# Shaping a minibinder against WhiB

The target, the bacterial transcriptional regulator WhiB: MDWRHKAVCRDEDPELFFPVGNSGPALAQIARAKVVCNRCPVSSQCLAWAIETGQDAGVWGGMSEDERRTLKRRRNRNNSRRRATV

The starting design, a 92-residue minibinder: SLEEEAEKLLEEVGKVNKELNELEDDVIKIGDPELIKFLGETMRASDYAQFVLALTPAKKKVIKELRKVLKEAKKKLKEMKEFVEEMRKLNQ

Folding the sequences together gives this model.
């Protein structure tokens, strides 16, 4: 995957993207991770990869865990109906 | 190479993560708060390992530690699958 070596988060501490809890410090950490992802030229590929591979935790492609969980539920509902027909 | 080892390990962790995701709907339906927490913690560890393996440069010490994460995630996945199956028996 050529896009992965272009990710700007490669130069950051991975822990930045994996906040713990839902407190004020965790929300601030999410905001800091989003700043990094907002500058990333491959953030859309990163987000797509995270959704496709089912990443639940962490900030990927500028989206928080909660934001992706909302998006994942919408996609899973559509996919579950298709899966049932095969 | 370390990069090849990281890619192989990423694939192995990805398989475990896929099974964890497939179990999620059943775990939520059961509604046991401790089981939901246990799944979330296991998925978080798997997601973190994939982030590191997929997005950061390969390092020997990190790969060694993440193999331990994989081993633990497999154990936890097996335990959760057994619990979910027991709950299915109690429902019908």

The site includes the target's aromatic W3, F17, F18, W49 and W60, the helical residues P14 and E15, and a loop running through G54, Q55, D56 and A57. The binder lays helix 2 across this surface, with helix 1 alongside.

Nothing here is measured: every structure and every effect on binding is a prediction. Each candidate changes the binder and is compared with the baseline, the best design up to that point.

## Helix 2 across the aromatic surface

Q: With Y to F at position 48 and A to L at position 54, does the candidate at least match the baseline?

A: Yes, and it is predicted to surpass it. F48 still rests against the target's P14, E15 and F18, giving up tyrosine's hydrogen bond to E15. L54 extends alanine's contact with the target's W49 to W3 and R4, and makes a backbone hydrogen bond to R4, which the binder's L55 stops touching. A snugger nonpolar fit may help, though neither change can be credited alone. Both enter the baseline.

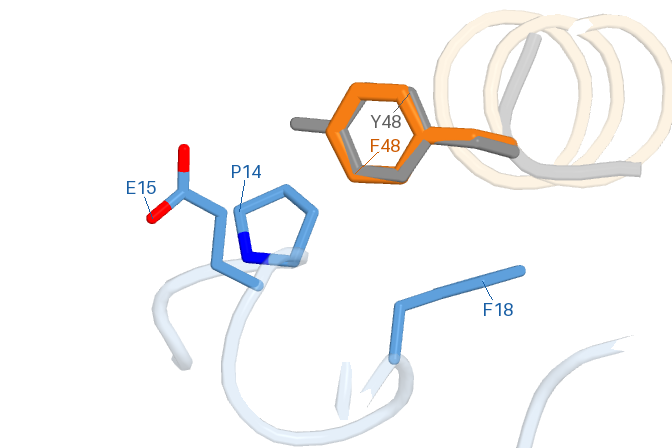
Y to F at position 48 beside the target's P14, E15 and F18, with the old side chain gray, the new one orange and target residues blue. In every panel, a dashed line is a polar contact in that particular model; only those that persist from model to model count as bonds in the text.

Q: Does R to L at position 44 leave binding intact?

A: No, predicted binding is severely impaired. R44 hydrogen-bonds to the backbone of the target's F18 and P19 and lies against A57. With leucine, no reliable bound arrangement emerges, probably because a shorter, nonpolar side chain cannot supply those bonds.

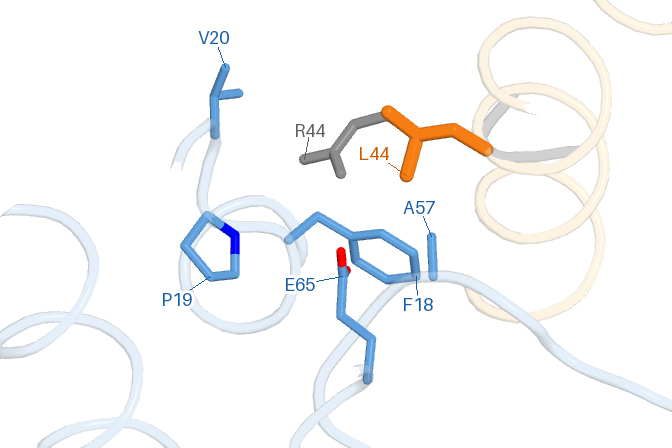
R to L at position 44, overlaid on the baseline's pose, near the target's F18, P19 and A57.

## Between the G54 loop and P14

Q: Briefly, what do G to K at position 14 and N to H at position 21 do?

A: They weaken predicted binding. The binder's K14 reaches the target's W49, where glycine has no steady contact. H21 keeps asparagine's hydrogen bond to the backbone of the target's G54 and adds one to D56, but loses close packing on G54, while the binder's M43 leaves D56. This candidate cannot separate the two changes.

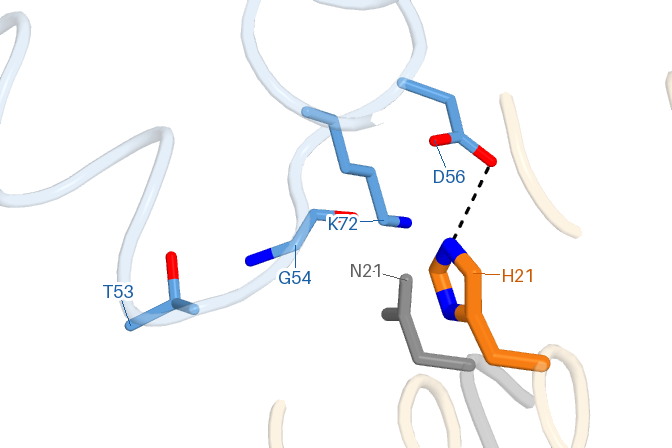
N to H at position 21 beside the target's G54 and D56.

Q: Which binds more strongly, the baseline or a candidate with F to W at position 48 and P to I at position 57?

A: The baseline, by a wide predicted margin. F48 fits against the target's P14, E15 and F18, and P57 only grazes the target's R10. The candidate finds no convincing placement. Tryptophan may be too bulky, or losing proline may loosen the loop after helix 2.

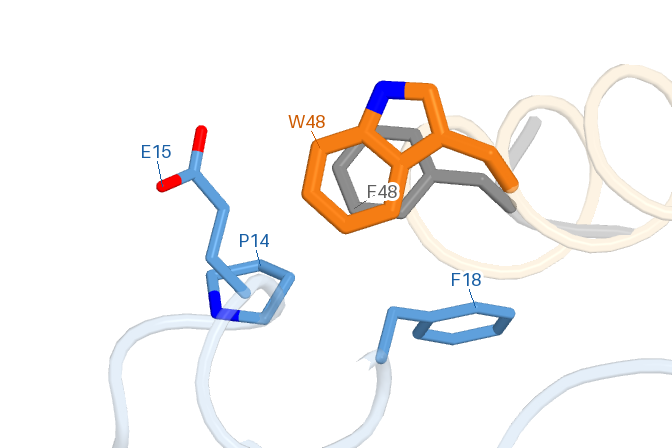
F to W at position 48, overlaid on the baseline's pose, with the target's P14, E15 and F18.

Q: Is D to S at position 47 better, worse or a tie?

A: Better, by prediction. D47 hydrogen-bonds to the backbone of the target's D56 and A57, but holds its negative charge close to that of D56. S47 instead hydrogen-bonds to Q55 and nestles against F18 and A57, and the binder's N17 gains a bond to the backbone of the target's G54. Relieving repulsion while keeping a small polar group probably explains the gain. S47 joins the baseline.

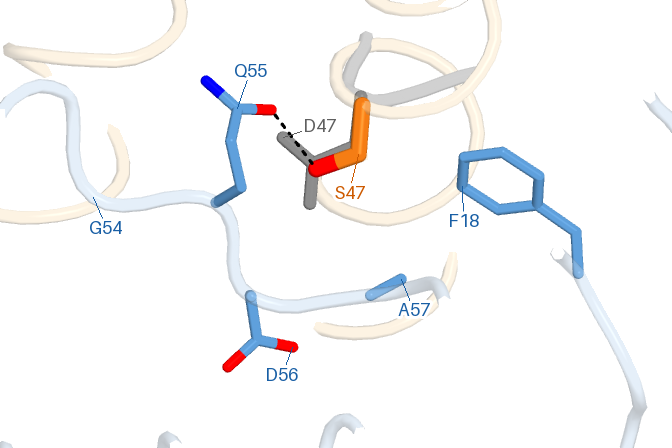
D to S at position 47 among the target's F18, Q55, D56 and A57.

Q: Do R to D at position 44 and L to Q at position 55 make a better, worse or equivalent binder?

A: A far worse one in the model. In the baseline, R44 supplements its backbone bonds with a salt bridge to the target's E65, and L55 sits against the target's W3 and C9. The candidate has no dependable docked position. Aspartate could repel E65, and glutamine brings polarity to a nonpolar spot; either or both may be responsible.

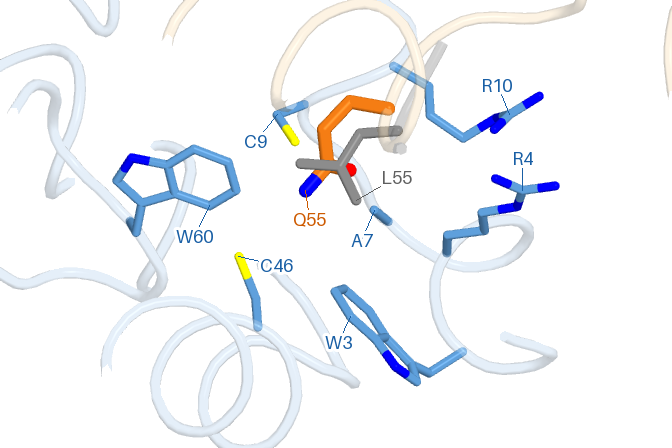
L to Q at position 55 near the target's W3, C9 and R10.

Q: Does V to K at position 52 meet the baseline's standard?

A: No, it is predicted to fall far short. Both side chains touch the target's P14, so the contacts alone do not explain the drop. A long, charged side chain may be costly where compact valine meets proline's nonpolar ring.

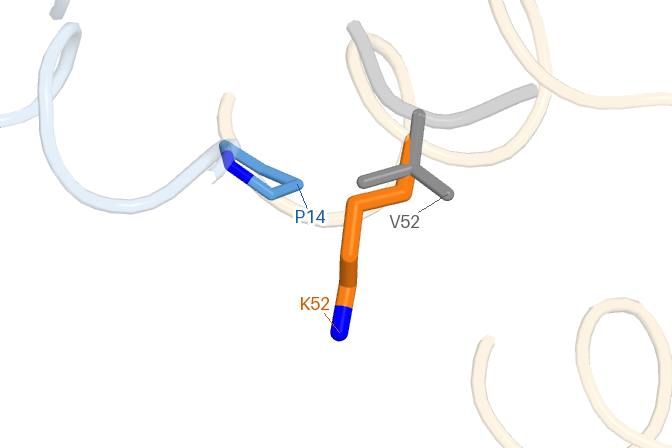
V to K at position 52 next to the target's P14.

## Around G54 and D56

Q: Is binding preserved with N to H at position 21 alone?

A: No, modelled binding suffers. H21 keeps both the packing and the backbone hydrogen bond at the target's G54, and even adds a bond to D56. The contacts give no clear reason for the loss, though the ring may fit less comfortably than asparagine's small amide.

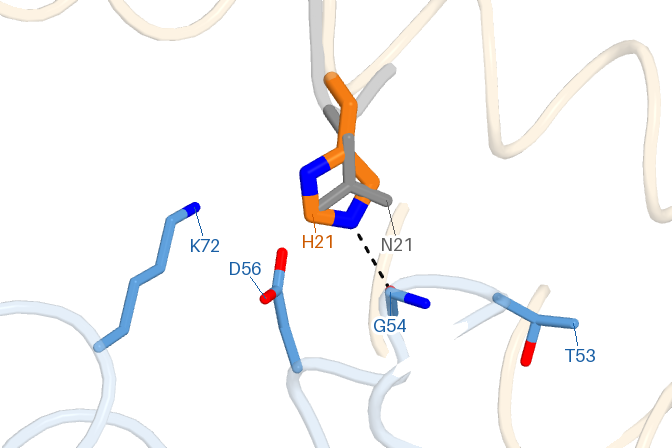
N to H at position 21 with the target's T53, G54 and D56.

Q: In short, how do E to Y at position 24 and S to V at position 47 affect binding?

A: They are predicted to weaken it sharply. Y24 has no steady contact, losing glutamate's salt bridge to the target's K72 along with its proximity to D56. V47 adds packing on the target's Q55 and W60 but cannot keep serine's hydrogen bond to Q55. The binder's N17 loses its bonds to the backbone of the target's T53 and G54, and N21 no longer packs against G54. Branched valine may push the loop away, but its role is not isolated.

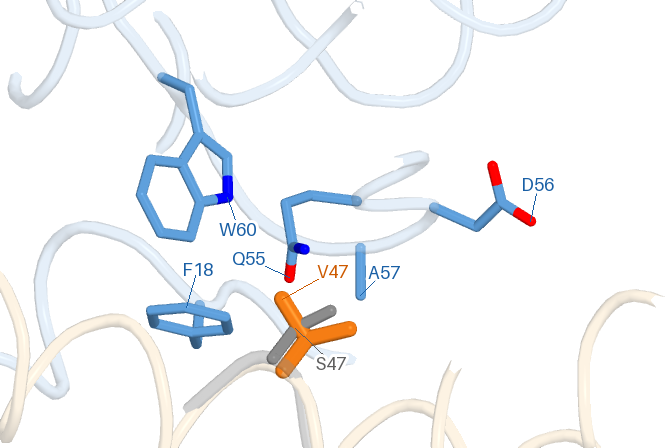
S to V at position 47 among the target's F18, Q55, A57 and W60.

Q: How does N to H at position 21, with F to Y at position 48, rank against the baseline?

A: The baseline is expected to bind more strongly. H21 keeps its contacts with the target's G54 and also touches and hydrogen-bonds to D56. Y48 covers the same target residues as phenylalanine, without a hydrogen bond to E15, and the binder's E24 loses its bridge to the target's K72. Histidine alone already does worse, so tyrosine need not be to blame.

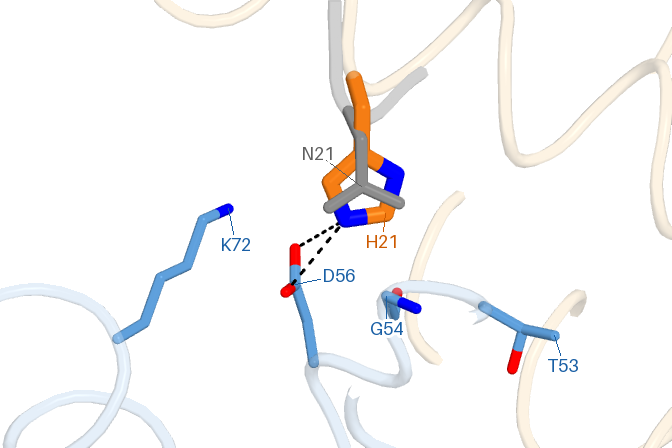
N to H at position 21 near the target's G54, D56 and K72.

## The surface around W3 and W49

Q: Better, worse or tie for L to G at position 55 with P to D at position 57?

A: Worse, as computed. G55 gives up leucine's contacts with the target's W3 and C9 and its backbone bond to R10, which it now only brushes. D57 loses proline's contact with R10. The binder's L54 picks up the target's R10 and W60, but L10 leaves W49. Lost nonpolar coverage and a more flexible helix end are plausible causes.

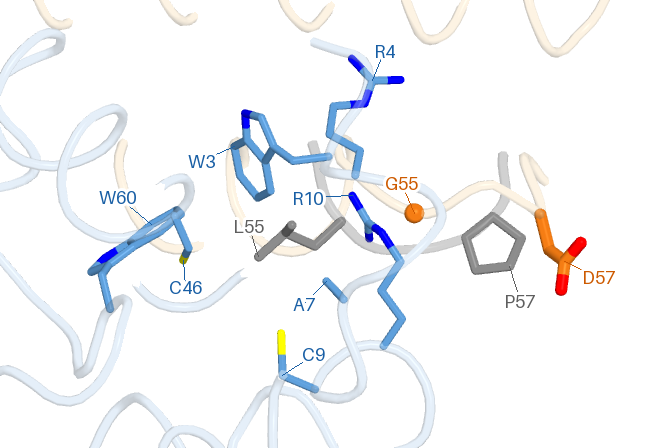
L to G at position 55 and P to D at position 57 by the target's W3, C9 and R10.

Q: Is a candidate with L to A at position 54 and A to M at position 73 stronger, weaker or equivalent?

A: About equivalent in predicted binding. A54 only skims the target's R4 and W49 and loses W3, while the binder's L55 gains contact with W60, perhaps compensating. Position 73, on helix 3, makes no steady target contact either way. Leucine at 54 thus seems dispensable in this combination, but the baseline keeps it.

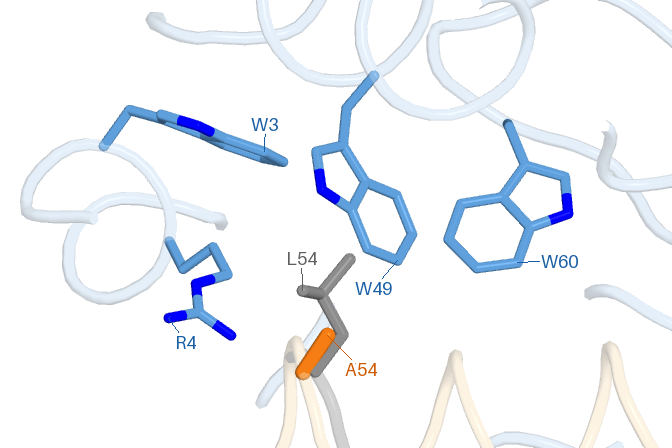
L to A at position 54 beside the target's W3, R4 and W49.

Q: Does L to F at position 10 clear the bar set by the baseline?

A: No, its predicted binding is weaker. Both side chains lean on the target's W49, but the binder's N17 loses its bond to the backbone of the target's G54. The larger ring may nudge helix 1 out of place.

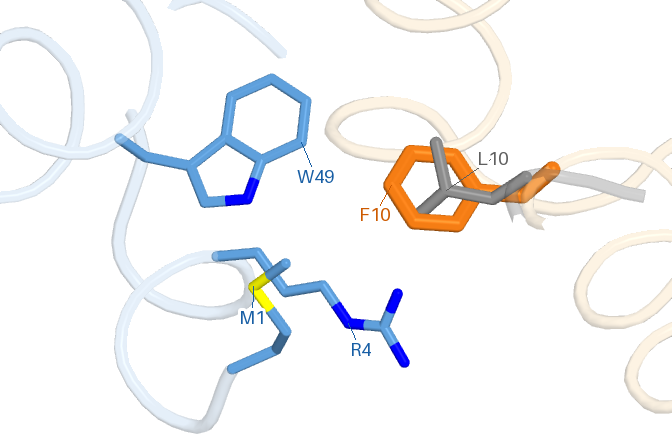
L to F at position 10 near the target's R4 and W49.

Q: Does binding hold up after L to T at position 55?

A: No, it declines in the model. T55 keeps the target's C9 but loses W3 and the backbone bond to R10. The binder's L54 gains the target's W60, while L10 and P57 lose W49 and R10 respectively. Threonine is probably too short and polar to replace leucine.

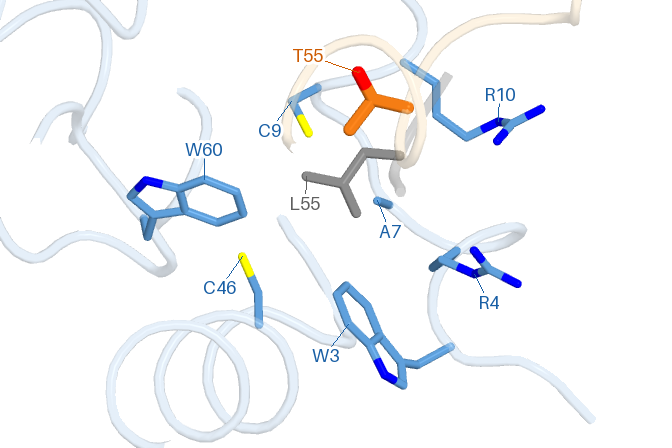
L to T at position 55 by the target's W3, C9 and R10.

## The edge near K72

Q: Briefly, what does E to R at position 24 do?

A: It has essentially no predicted effect. E24 pairs with the target's K72 but sits near the like-charged D56; R24 pairs with D56 but sits near the like-charged R69. The binder's R44 also exchanges its bridge to the target's E65 for packing on F18. These trades appear to cancel, and the baseline keeps E24.

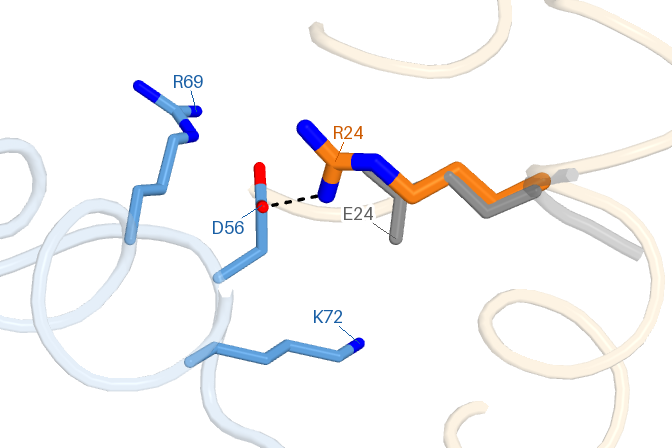
E to R at position 24 among the target's D56, R69 and K72.

Q: Which is stronger, N to Y at position 21 or the baseline?

A: The baseline appears stronger in the prediction. Y21 touches the target's G54 and K72 but loses asparagine's hydrogen bond to the G54 backbone. Since histidine keeps that bond and also does worse, size may matter too.

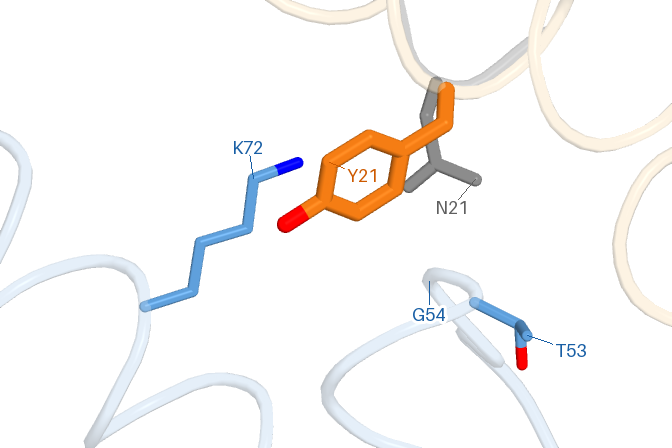
N to Y at position 21 with the target's G54 and K72.

## What WhiB wants from a binder

The best design overall carries S47, F48 and L54, and is predicted to bind far better than the start, with a confidently modelled interface.

Its sequence: SLEEEAEKLLEEVGKVNKELNELEDDVIKIGDPELIKFLGETMRASSFAQFVLLLTPAKKKVIKELRKVLKEAKKKLKEMKEFVEEMRKLNQ

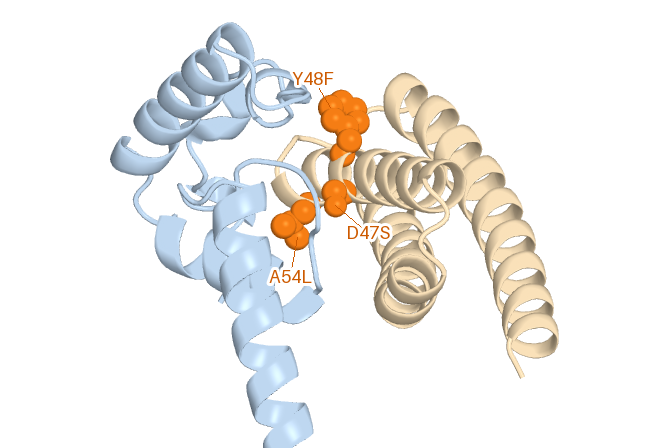
The whole final complex, with the target pale blue, the binder pale orange and side chains that differ from the start as orange spheres.

The predictions favor a nonpolar face on helix 2. The binder's F48 and V52 cover the target's P14, L55 meets W3 and C9, and F51, never varied, sits among C9, P14, F17, F18 and W60. Position 54 appears more forgiving.

Around that core, they favor precise polar contacts: R44 reaching the backbone of the target's F18 and P19, a small neutral S47 bonding to Q55, and N17 and N21 holding the backbone at T53 and G54. Position 24 accepts either glutamate or arginine.

They disfavor an acid at binder position 47, lysine at 52, loss of arginine at 44 or leucine at 55, and rings at 10 or 21. Tryptophan at 48, valine at 47 and replacements for P57 are suspect, but appear only alongside other changes.